# A nanobody against a bacterial BRCT domain

The surface covered by this nanobody lay on a bacterial BRCT domain-containing protein, where loops offering exposed backbone ran beside a largely hydrophobic patch of strand and helix. The binding changes described here, like the structures, came from computational modeling of the interface and were not measured.

Target: MTDSVLAFFRQKENQRIIEKLRQAGVRLEEKKTKAKDLPLAGLEFVITGRLDVSPRPEAEVRIKALGGKAGSDVTRKTNYLVVGTDPGSKLARAQSLGTTILSEEEFLKMLKEAEGKSK

Starting nanobody: QVQLQQSGGGLVQAGGSLRLSCAASGRTSDIYALGWFRQAPGKEREFVGGIDLRTGFETYADSVRGRFTISRDDAKATVYLQMNSLKPEDTAVYYCATDTDNYFSSKEEYFDIWGQGTQVTVSS

In silico complex, binder last:
């Protein structure tokens, strides 16, 4: 029973240390939270072929505005391959890696929904 | 530190329906996507469908498209697989698996935490 009192005081000091670390961590997260809160944050897209509705430069601007990345090559980090008309070799690489494929229609729906959430 | 608990399997007649559940516990904020896989006797494990938990985008294998639907209950940290119009060839052990490394792939090697599996048997 005497050891329980000592453990209680040690636990209070540990809680004080943990709170100081949490406060420091909270301030760091707040500095980075704006980009992390965007609807497509952490997502990388690659576009292959021709897009009929949203030209590639416009599509890439929209991806970046929503916090996503527009890559030039399909890698293991690519989350989505957007496939337009006459896709090139990137489609085969995406299929080999199991990369999720989006049609232009599916991609534009995803962008529209994400833009609605960022308001 | 993520754990997955599956439930909802069983025996059903062809044409019937089942709903599988995959409940996550632990550091569930680390989960980017959840996939469903299945393995029939004597066959390799195959992708059934998956959901990107950030975008809500669902993808399905061609063999189940239109019959299976993924849904989620974020309050319970649970993802469901609703299986309709079941066929004898859907008989398999079904697994849920999570992607905590942000790949969202149909390849099983990109899923790092796996549920225990649940048997689905579809009788003709």

Numbering is sequential along each chain, without an antibody scheme. The binder's CDR2 lay over the patch formed by target Leu43, Tyr80, Leu102 and Met110. Its CDR3 followed the target loops at Arg76 to Asn79 and Leu97 to Thr100.

Trial 1. Y103K and S105N changed two CDR3 residues: Tyr103, which rested on target Arg76, and Ser105, which hydrogen-bonded to the backbone of target Leu97 and Gly98. Modeling suggested that the binder gained affinity, and this became the best design so far. Asn105 kept those bonds and also packed against Gly98, while Lys103 only grazed Arg76 and Asn79. The amide may have fitted the loop more snugly, though neither change was tested alone.

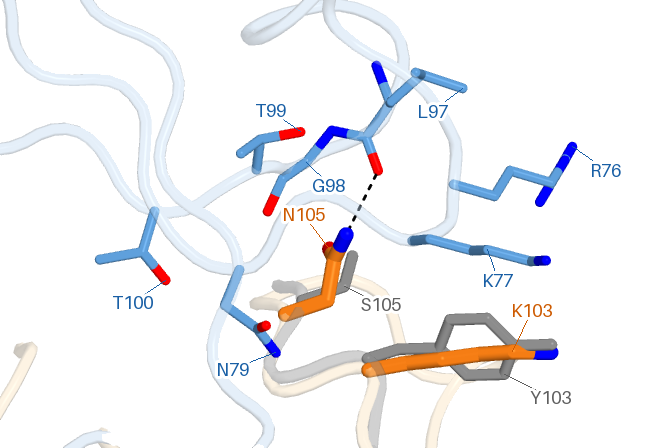
S105N and Y103K near target Arg76, Asn79, Leu97 and Gly98, with old side chains gray, new ones orange and target residues blue. In every panel, a dashed line is a polar contact in that particular model; the discussion ignores those that don't recur across predictions.

Trial 2. K103R altered that lightly engaged lysine, and K107S shortened one that lay on target Leu97 and Gly98 and bonded to the Ser96 backbone. In silico, affinity was about unchanged, so neither was kept. Arg103 bonded to the target's Arg76 backbone and, through its own backbone, to Asn79. Binder Ser106 added a bond to Gly98, but Ser107 only brushed Leu97. Gains and losses may have cancelled.

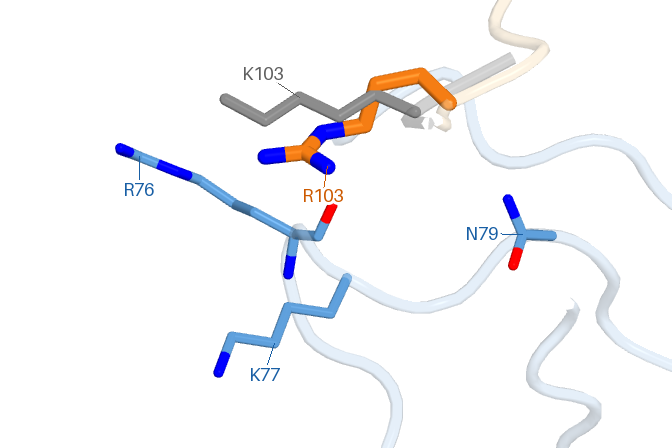
K103R beside target Arg76, Lys77 and Asn79.

Trial 3. T55Y, N105P and K107Y came together. Binder Thr55 had bonded to target Tyr80 and touched Met110, while Asn105 and Lys107 held the loop around target Gly98. Predicted affinity fell sharply, and the changes were dropped. No reliable pose emerged. Proline cannot donate hydrogen bonds and the tyrosines added bulk, so any of the three could have been responsible.

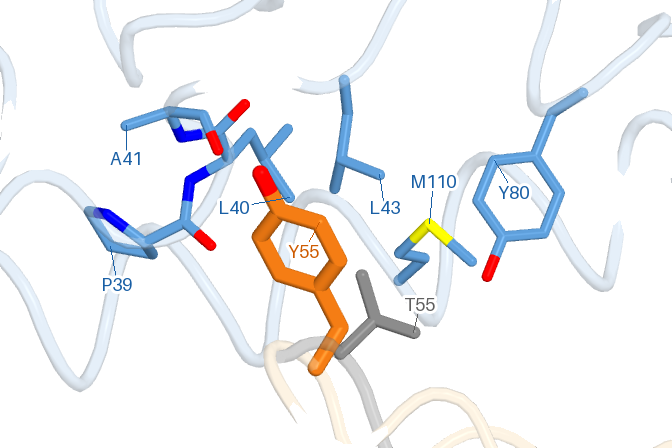
T55Y, laid onto the earlier design's pose, near target Leu43, Tyr80 and Met110.

Trial 4. R54Q and F57L changed CDR2, where Arg54 lay against target Leu43 and Phe57 spanned target Tyr80, Thr100, Leu102, Glu106 and Met110. Modeling suggested a large loss of affinity, and the pair was discarded. Gln54 kept Leu43 and added bonds to the backbone of target Pro39 and Ala41. Leu57, however, no longer reached Thr100 or Glu106, and binder Asp52 stopped packing on Tyr80. The new bonds probably could not make up for a less well covered patch.

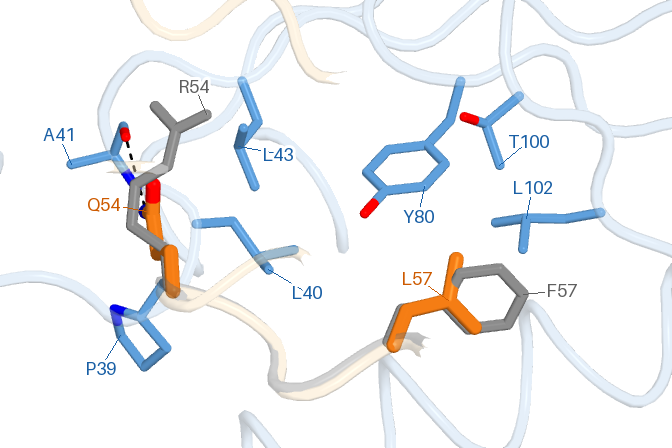
F57L and R54Q with target Pro39, Ala41, Leu43, Tyr80 and Leu102.

Trial 5. N102D, K107R and Y110Q altered CDR3. Asn102 had bonded to target Asn79 and the Gly42 backbone, Lys107 had lain along target Ser96 to Gly98, and Tyr110 had bonded to target Arg76. In silico, affinity was much lower, and the trial 1 design stood. The variant could not be placed with confidence, leaving no contacts to explain the loss.

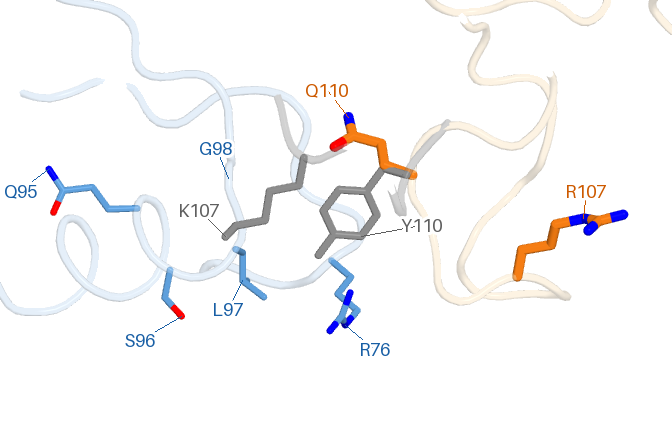
K107R and Y110Q, laid onto the earlier design's pose, near target Arg76, Ser96, Leu97 and Gly98.

Trial 6. D30S changed a CDR1 residue with no lasting target contact, N102G removed the side chain at target Gly42 and Asn79, and F104L replaced a ring packed on target Tyr80 and Thr100. Predicted affinity went up, and all three were carried forward. Ser30 and Gly102 made no stable contact, and Leu104 offered only a backbone bond to Thr100. Elsewhere, binder Lys103 settled on target Lys77 and Ser106 gained a bond to the Gly98 backbone. Glycine may have let CDR3 relax, but the contacts did not clearly explain the gain.

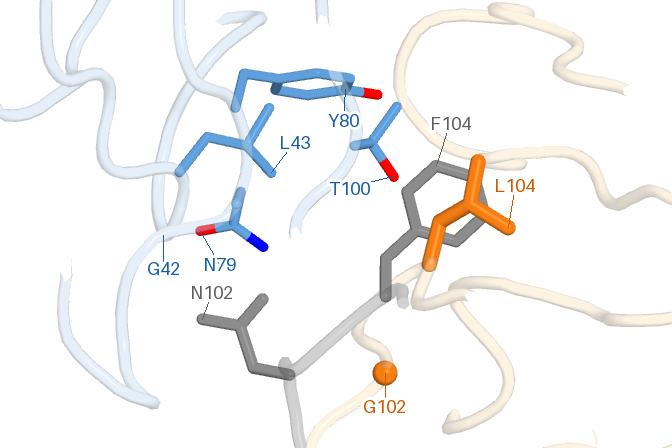
F104L and N102G beside target Gly42, Asn79, Tyr80 and Thr100.

Trial 7. F57H, K103R and N105S changed the ring on the target's Tyr80 patch, the lysine on target Lys77 and the amide bonded to target Leu97 and Gly98. Modeling suggested that the binder lost much affinity, and none was retained. His57 missed target Thr100 and Glu106, Ser105 bonded only to Gly98, and binder Ser106 lost its added bond. Arg103 bonded to and packed on target Arg76. Since Arg103 and Ser105 had each been tolerated before, the smaller, more polar ring was the likeliest cause.

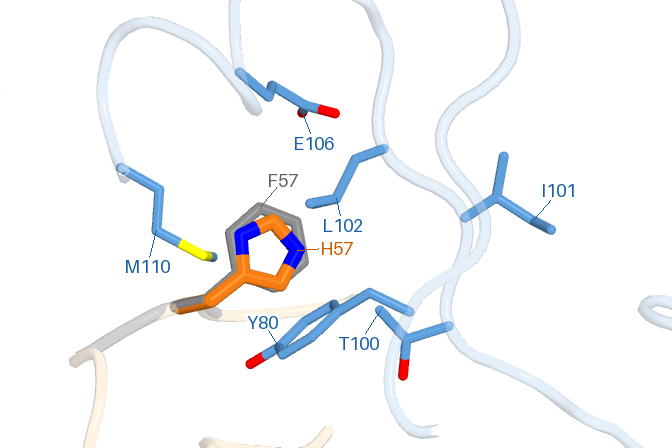
F57H, with the old binder laid onto the new pose, among target Tyr80, Thr100, Leu102, Glu106 and Met110.

Trial 8. N105L and S106N replaced neighbors that bonded to the target backbone, Asn105 at Leu97 and Gly98 and Ser106 at Gly98. In silico, the pair lowered affinity greatly and was set aside. Both new residues packed on Gly98, but only the main-chain bond from position 106 survived. Leucine has no polar group to offer backbone carbonyls, which probably contributed.

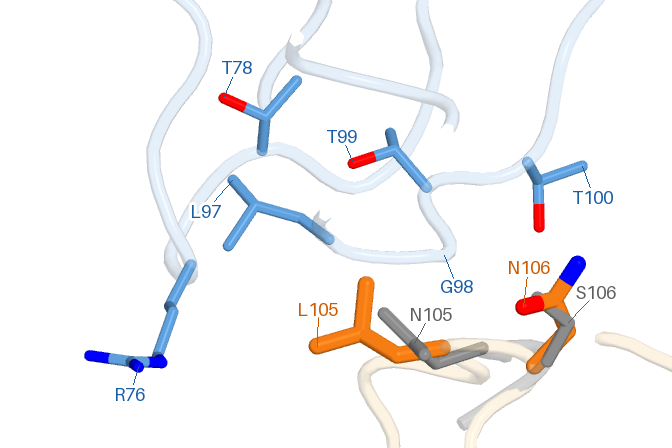
N105L and S106N against target Leu97, Gly98, Thr99 and Thr100.

Trial 9. T59Y enlarged a CDR2 residue touching target Thr100, and S106Q lengthened the serine bonded to target Gly98. Predicted affinity dropped steeply, leaving the trial 6 design in place. Tyr59 still touched Thr100, and Gln106 kept only the main-chain bond. Binder Lys103 left target Lys77, while Gly102, Leu104 and Lys107 gained contacts with target Asn79, Tyr80 and Ser96, respectively. This mixed exchange did not account for so large a loss.

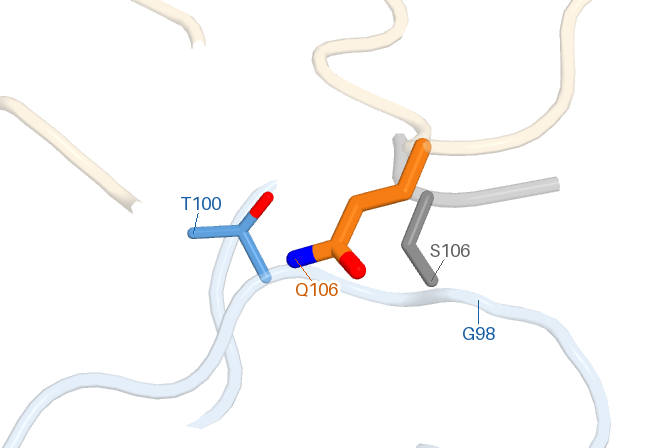
S106Q near target Gly98 and Thr100.

Trial 10. L104D and K107R changed the leucine whose backbone bonded to target Thr100 and the lysine lying on target Leu97 and Gly98. Modeling suggested a severe loss of affinity, and both were rejected. There was no dependable pose. A charge near the hydrophobic patch could have been costly, but Arg107 had also been present in trial 5 and remained a suspect.

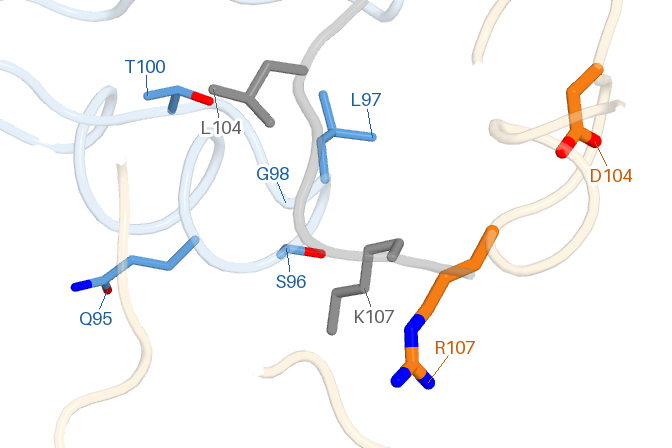
K107R and L104D, laid onto the earlier design's pose, near target Leu97, Gly98 and Thr100.

Trial 11. D52F, L104Q and Y110V replaced Asp52, which bonded to and packed on target Tyr80, Leu104 at target Thr100, and Tyr110 on target Arg76. In silico, affinity was far lower, and the set was dropped. The model found no convincing placement. Phenylalanine could not have accepted the Tyr80 hydrogen bond as aspartate did, though the other changes may also have mattered.

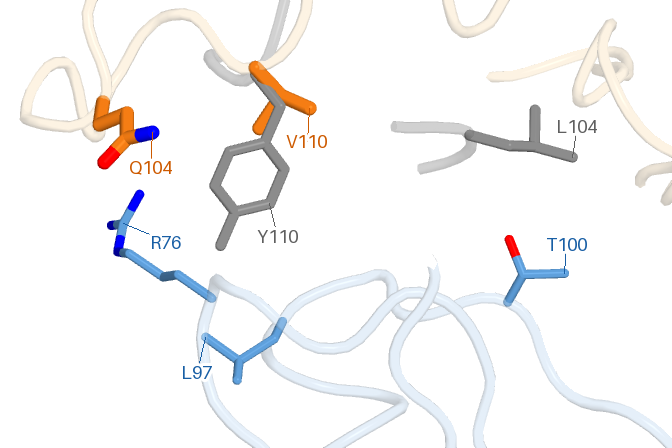
L104Q and Y110V, laid onto the earlier design's pose, near target Arg76, Leu97 and Thr100.

Trial 12. R54T and S106V put branched side chains in place of the arginine on target Leu43 and the serine bonded to target Gly98. Predicted affinity was down heavily, so neither was adopted. The pose was too uncertain to read. Threonine may have been too short to cover Leu43, and valine lacked serine's hydroxyl.

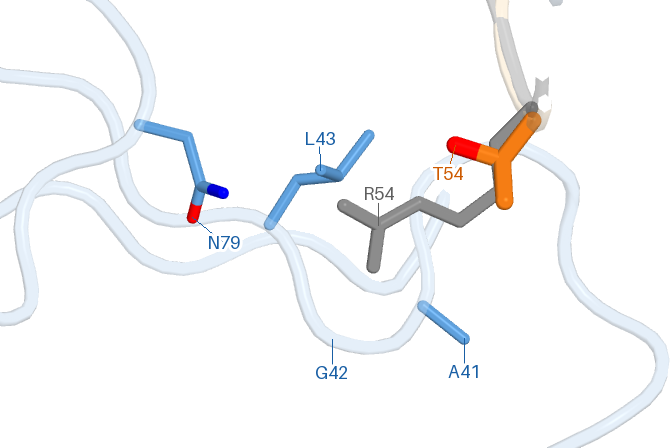
R54T, laid onto the earlier design's pose, near target Ala41, Gly42, Leu43 and Asn79.

Trial 13. K103E reversed the charge resting on target Lys77, and N105A removed the amide bonded to target Leu97 and Gly98. Modeling suggested that affinity weakened greatly, and the trial 6 design stayed. No trustworthy pose was obtained. Glutamate might have seemed suited to target Arg76 and Lys77, but like Ala105 it had no side-chain donor for the target backbone, which may have mattered more.

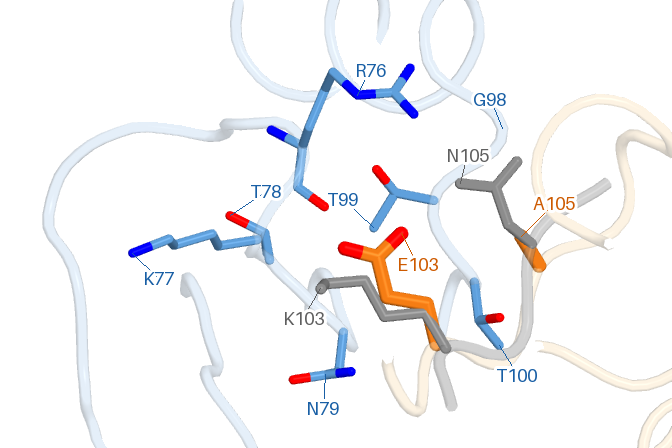
N105A and K103E near target Arg76, Lys77, Asn79 and Gly98.

Trial 14. T100E and F111Y changed the binder's Thr100 and Phe111, CDR3 residues with no persistent target contact. In silico, they raised affinity, giving a new best design so far. Neither new residue engaged the target steadily, but binder Lys103 now bonded to the backbone of target Arg76 and packed on Thr78 and Asn79. The effect was probably indirect, through the shape of CDR3.

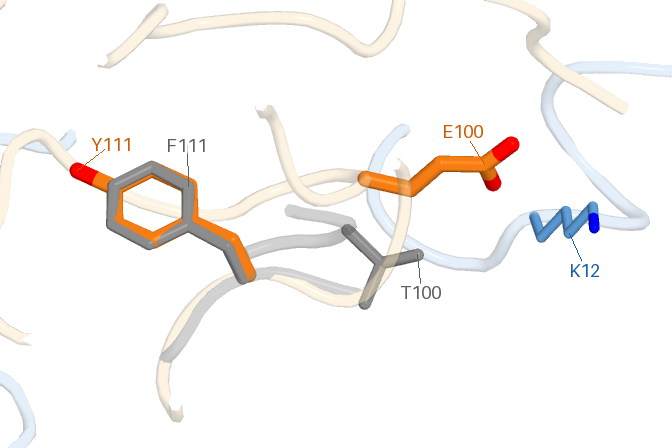
T100E and F111Y, with the old binder laid onto the new pose, and target Lys12.

Trial 15. R27E and D101E changed binder residues without regular target contacts, and L104S shortened the leucine whose backbone bonded to target Thr100. Predicted affinity went down, and the changes were not kept. The glutamates made no lasting contact and Ser104 preserved the backbone bond, but binder Lys103 lost its packing on target Lys77, Thr78 and Asn79. Leu104 or Asp101 may have helped hold the loop in position.

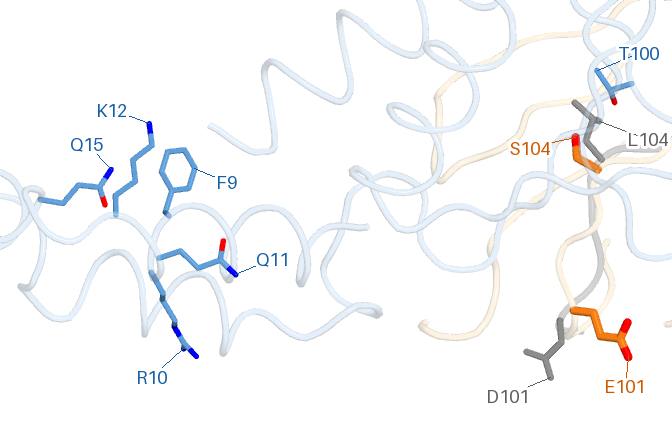
L104S and D101E with target Arg10, Gln11, Lys12 and Thr100.

Trial 16. S106T altered the serine whose main chain bonded to target Gly98, and Y110A removed a ring that lay on target Arg76 and bonded to the Leu97 backbone. Modeling suggested that the binder roughly retained its affinity, and the trial 14 design remained. Thr106 kept the main-chain bond, while Ala110 lost touch with the target. Tyr110 therefore seemed dispensable, unless threonine had compensated.

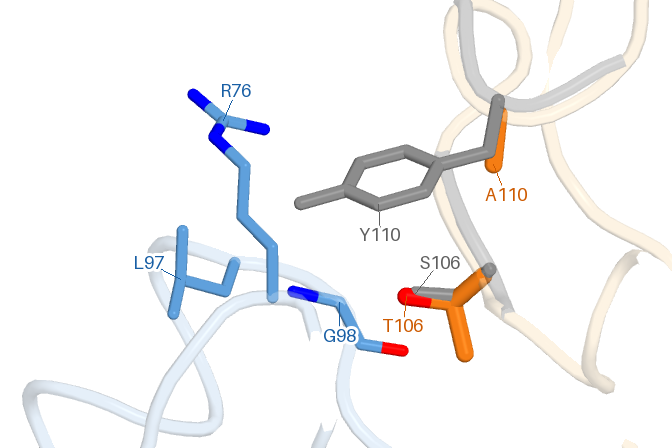
S106T and Y110A near target Arg76, Leu97 and Gly98.

Trial 17. F57I, N105H and S106N replaced the ring on the target's Tyr80 patch and the two residues bonded to its Gly98 loop. In silico, affinity fell a long way, and all were discarded. No well-defined pose resulted. As in trials 4 and 7, losing Phe57 was a plausible cause, although larger side chains may also have crowded the loop.

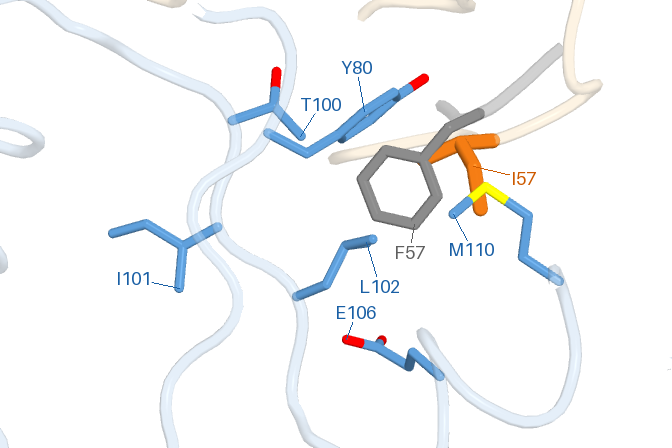
F57I among target Tyr80, Thr100, Leu102, Glu106 and Met110.

Trial 18. N105V and S106A removed the polar groups from the same pair at target Leu97 and Gly98. Predicted affinity was far down, and neither was kept. Both packed on Gly98 and the main-chain bond persisted, but the bonds from position 105 vanished. The pose shifted, and binder Lys103 lost target Arg76, Thr78 and Asn79. The polar side chains had probably helped keep CDR3 in register.

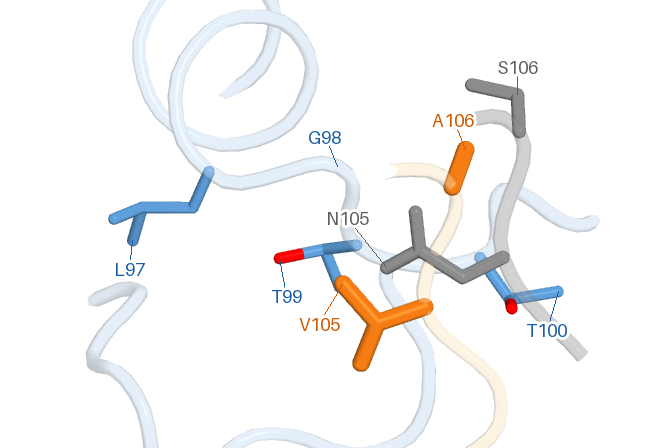
N105V and S106A against target Leu97, Gly98, Thr99 and Thr100.

The best design overall came from trial 14 and carried D30S, T100E, N102G, Y103K, F104L, S105N and F111Y. It had a confidently modeled interface and was predicted to bind far better than the start.

Final nanobody: QVQLQQSGGGLVQAGGSLRLSCAASGRTSSIYALGWFRQAPGKEREFVGGIDLRTGFETYADSVRGRFTISRDDAKATVYLQMNSLKPEDTAVYYCATDEDGKLNSKEEYYDIWGQGTQVTVSS

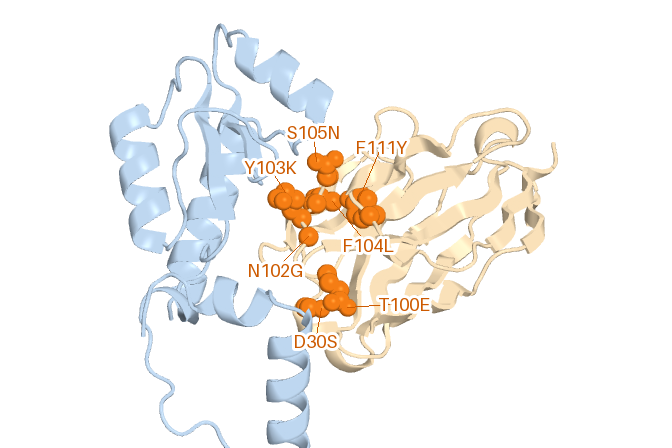
The final complex, target pale blue and binder pale orange, with side chains that differ from the start as orange spheres.

Because changes always came in groups, the preferences at single positions are inferences. On the target's hydrophobic patch, the predictions favored the original CDR2: Phe57 spread across Tyr80, Leu102 and Met110, Asp52 and Thr55 hydrogen-bonding to Tyr80, a long Arg54 over Leu43, and a small Thr59 beside Thr100.

Along the target's loops, they favored backbone recognition by CDR3. That meant a compact donor at binder position 105, preferably asparagine, for Leu97 and Gly98, and serine or threonine at 106. It also meant lysine or arginine at 103 for the stretch from Arg76 to Asn79, and a hydrophobic residue at 104 with its backbone bonded to Thr100. Gly102, Glu100 and Tyr111 belonged to the favored loop without steady contacts of their own, and the side chains at 107 and 110 could be trimmed in some combinations.

The predictions argued against replacing Phe57, putting nonpolar or bulky residues at 105 or 106, placing acids at 103 or 104, and enlarging Lys107 to arginine or tyrosine.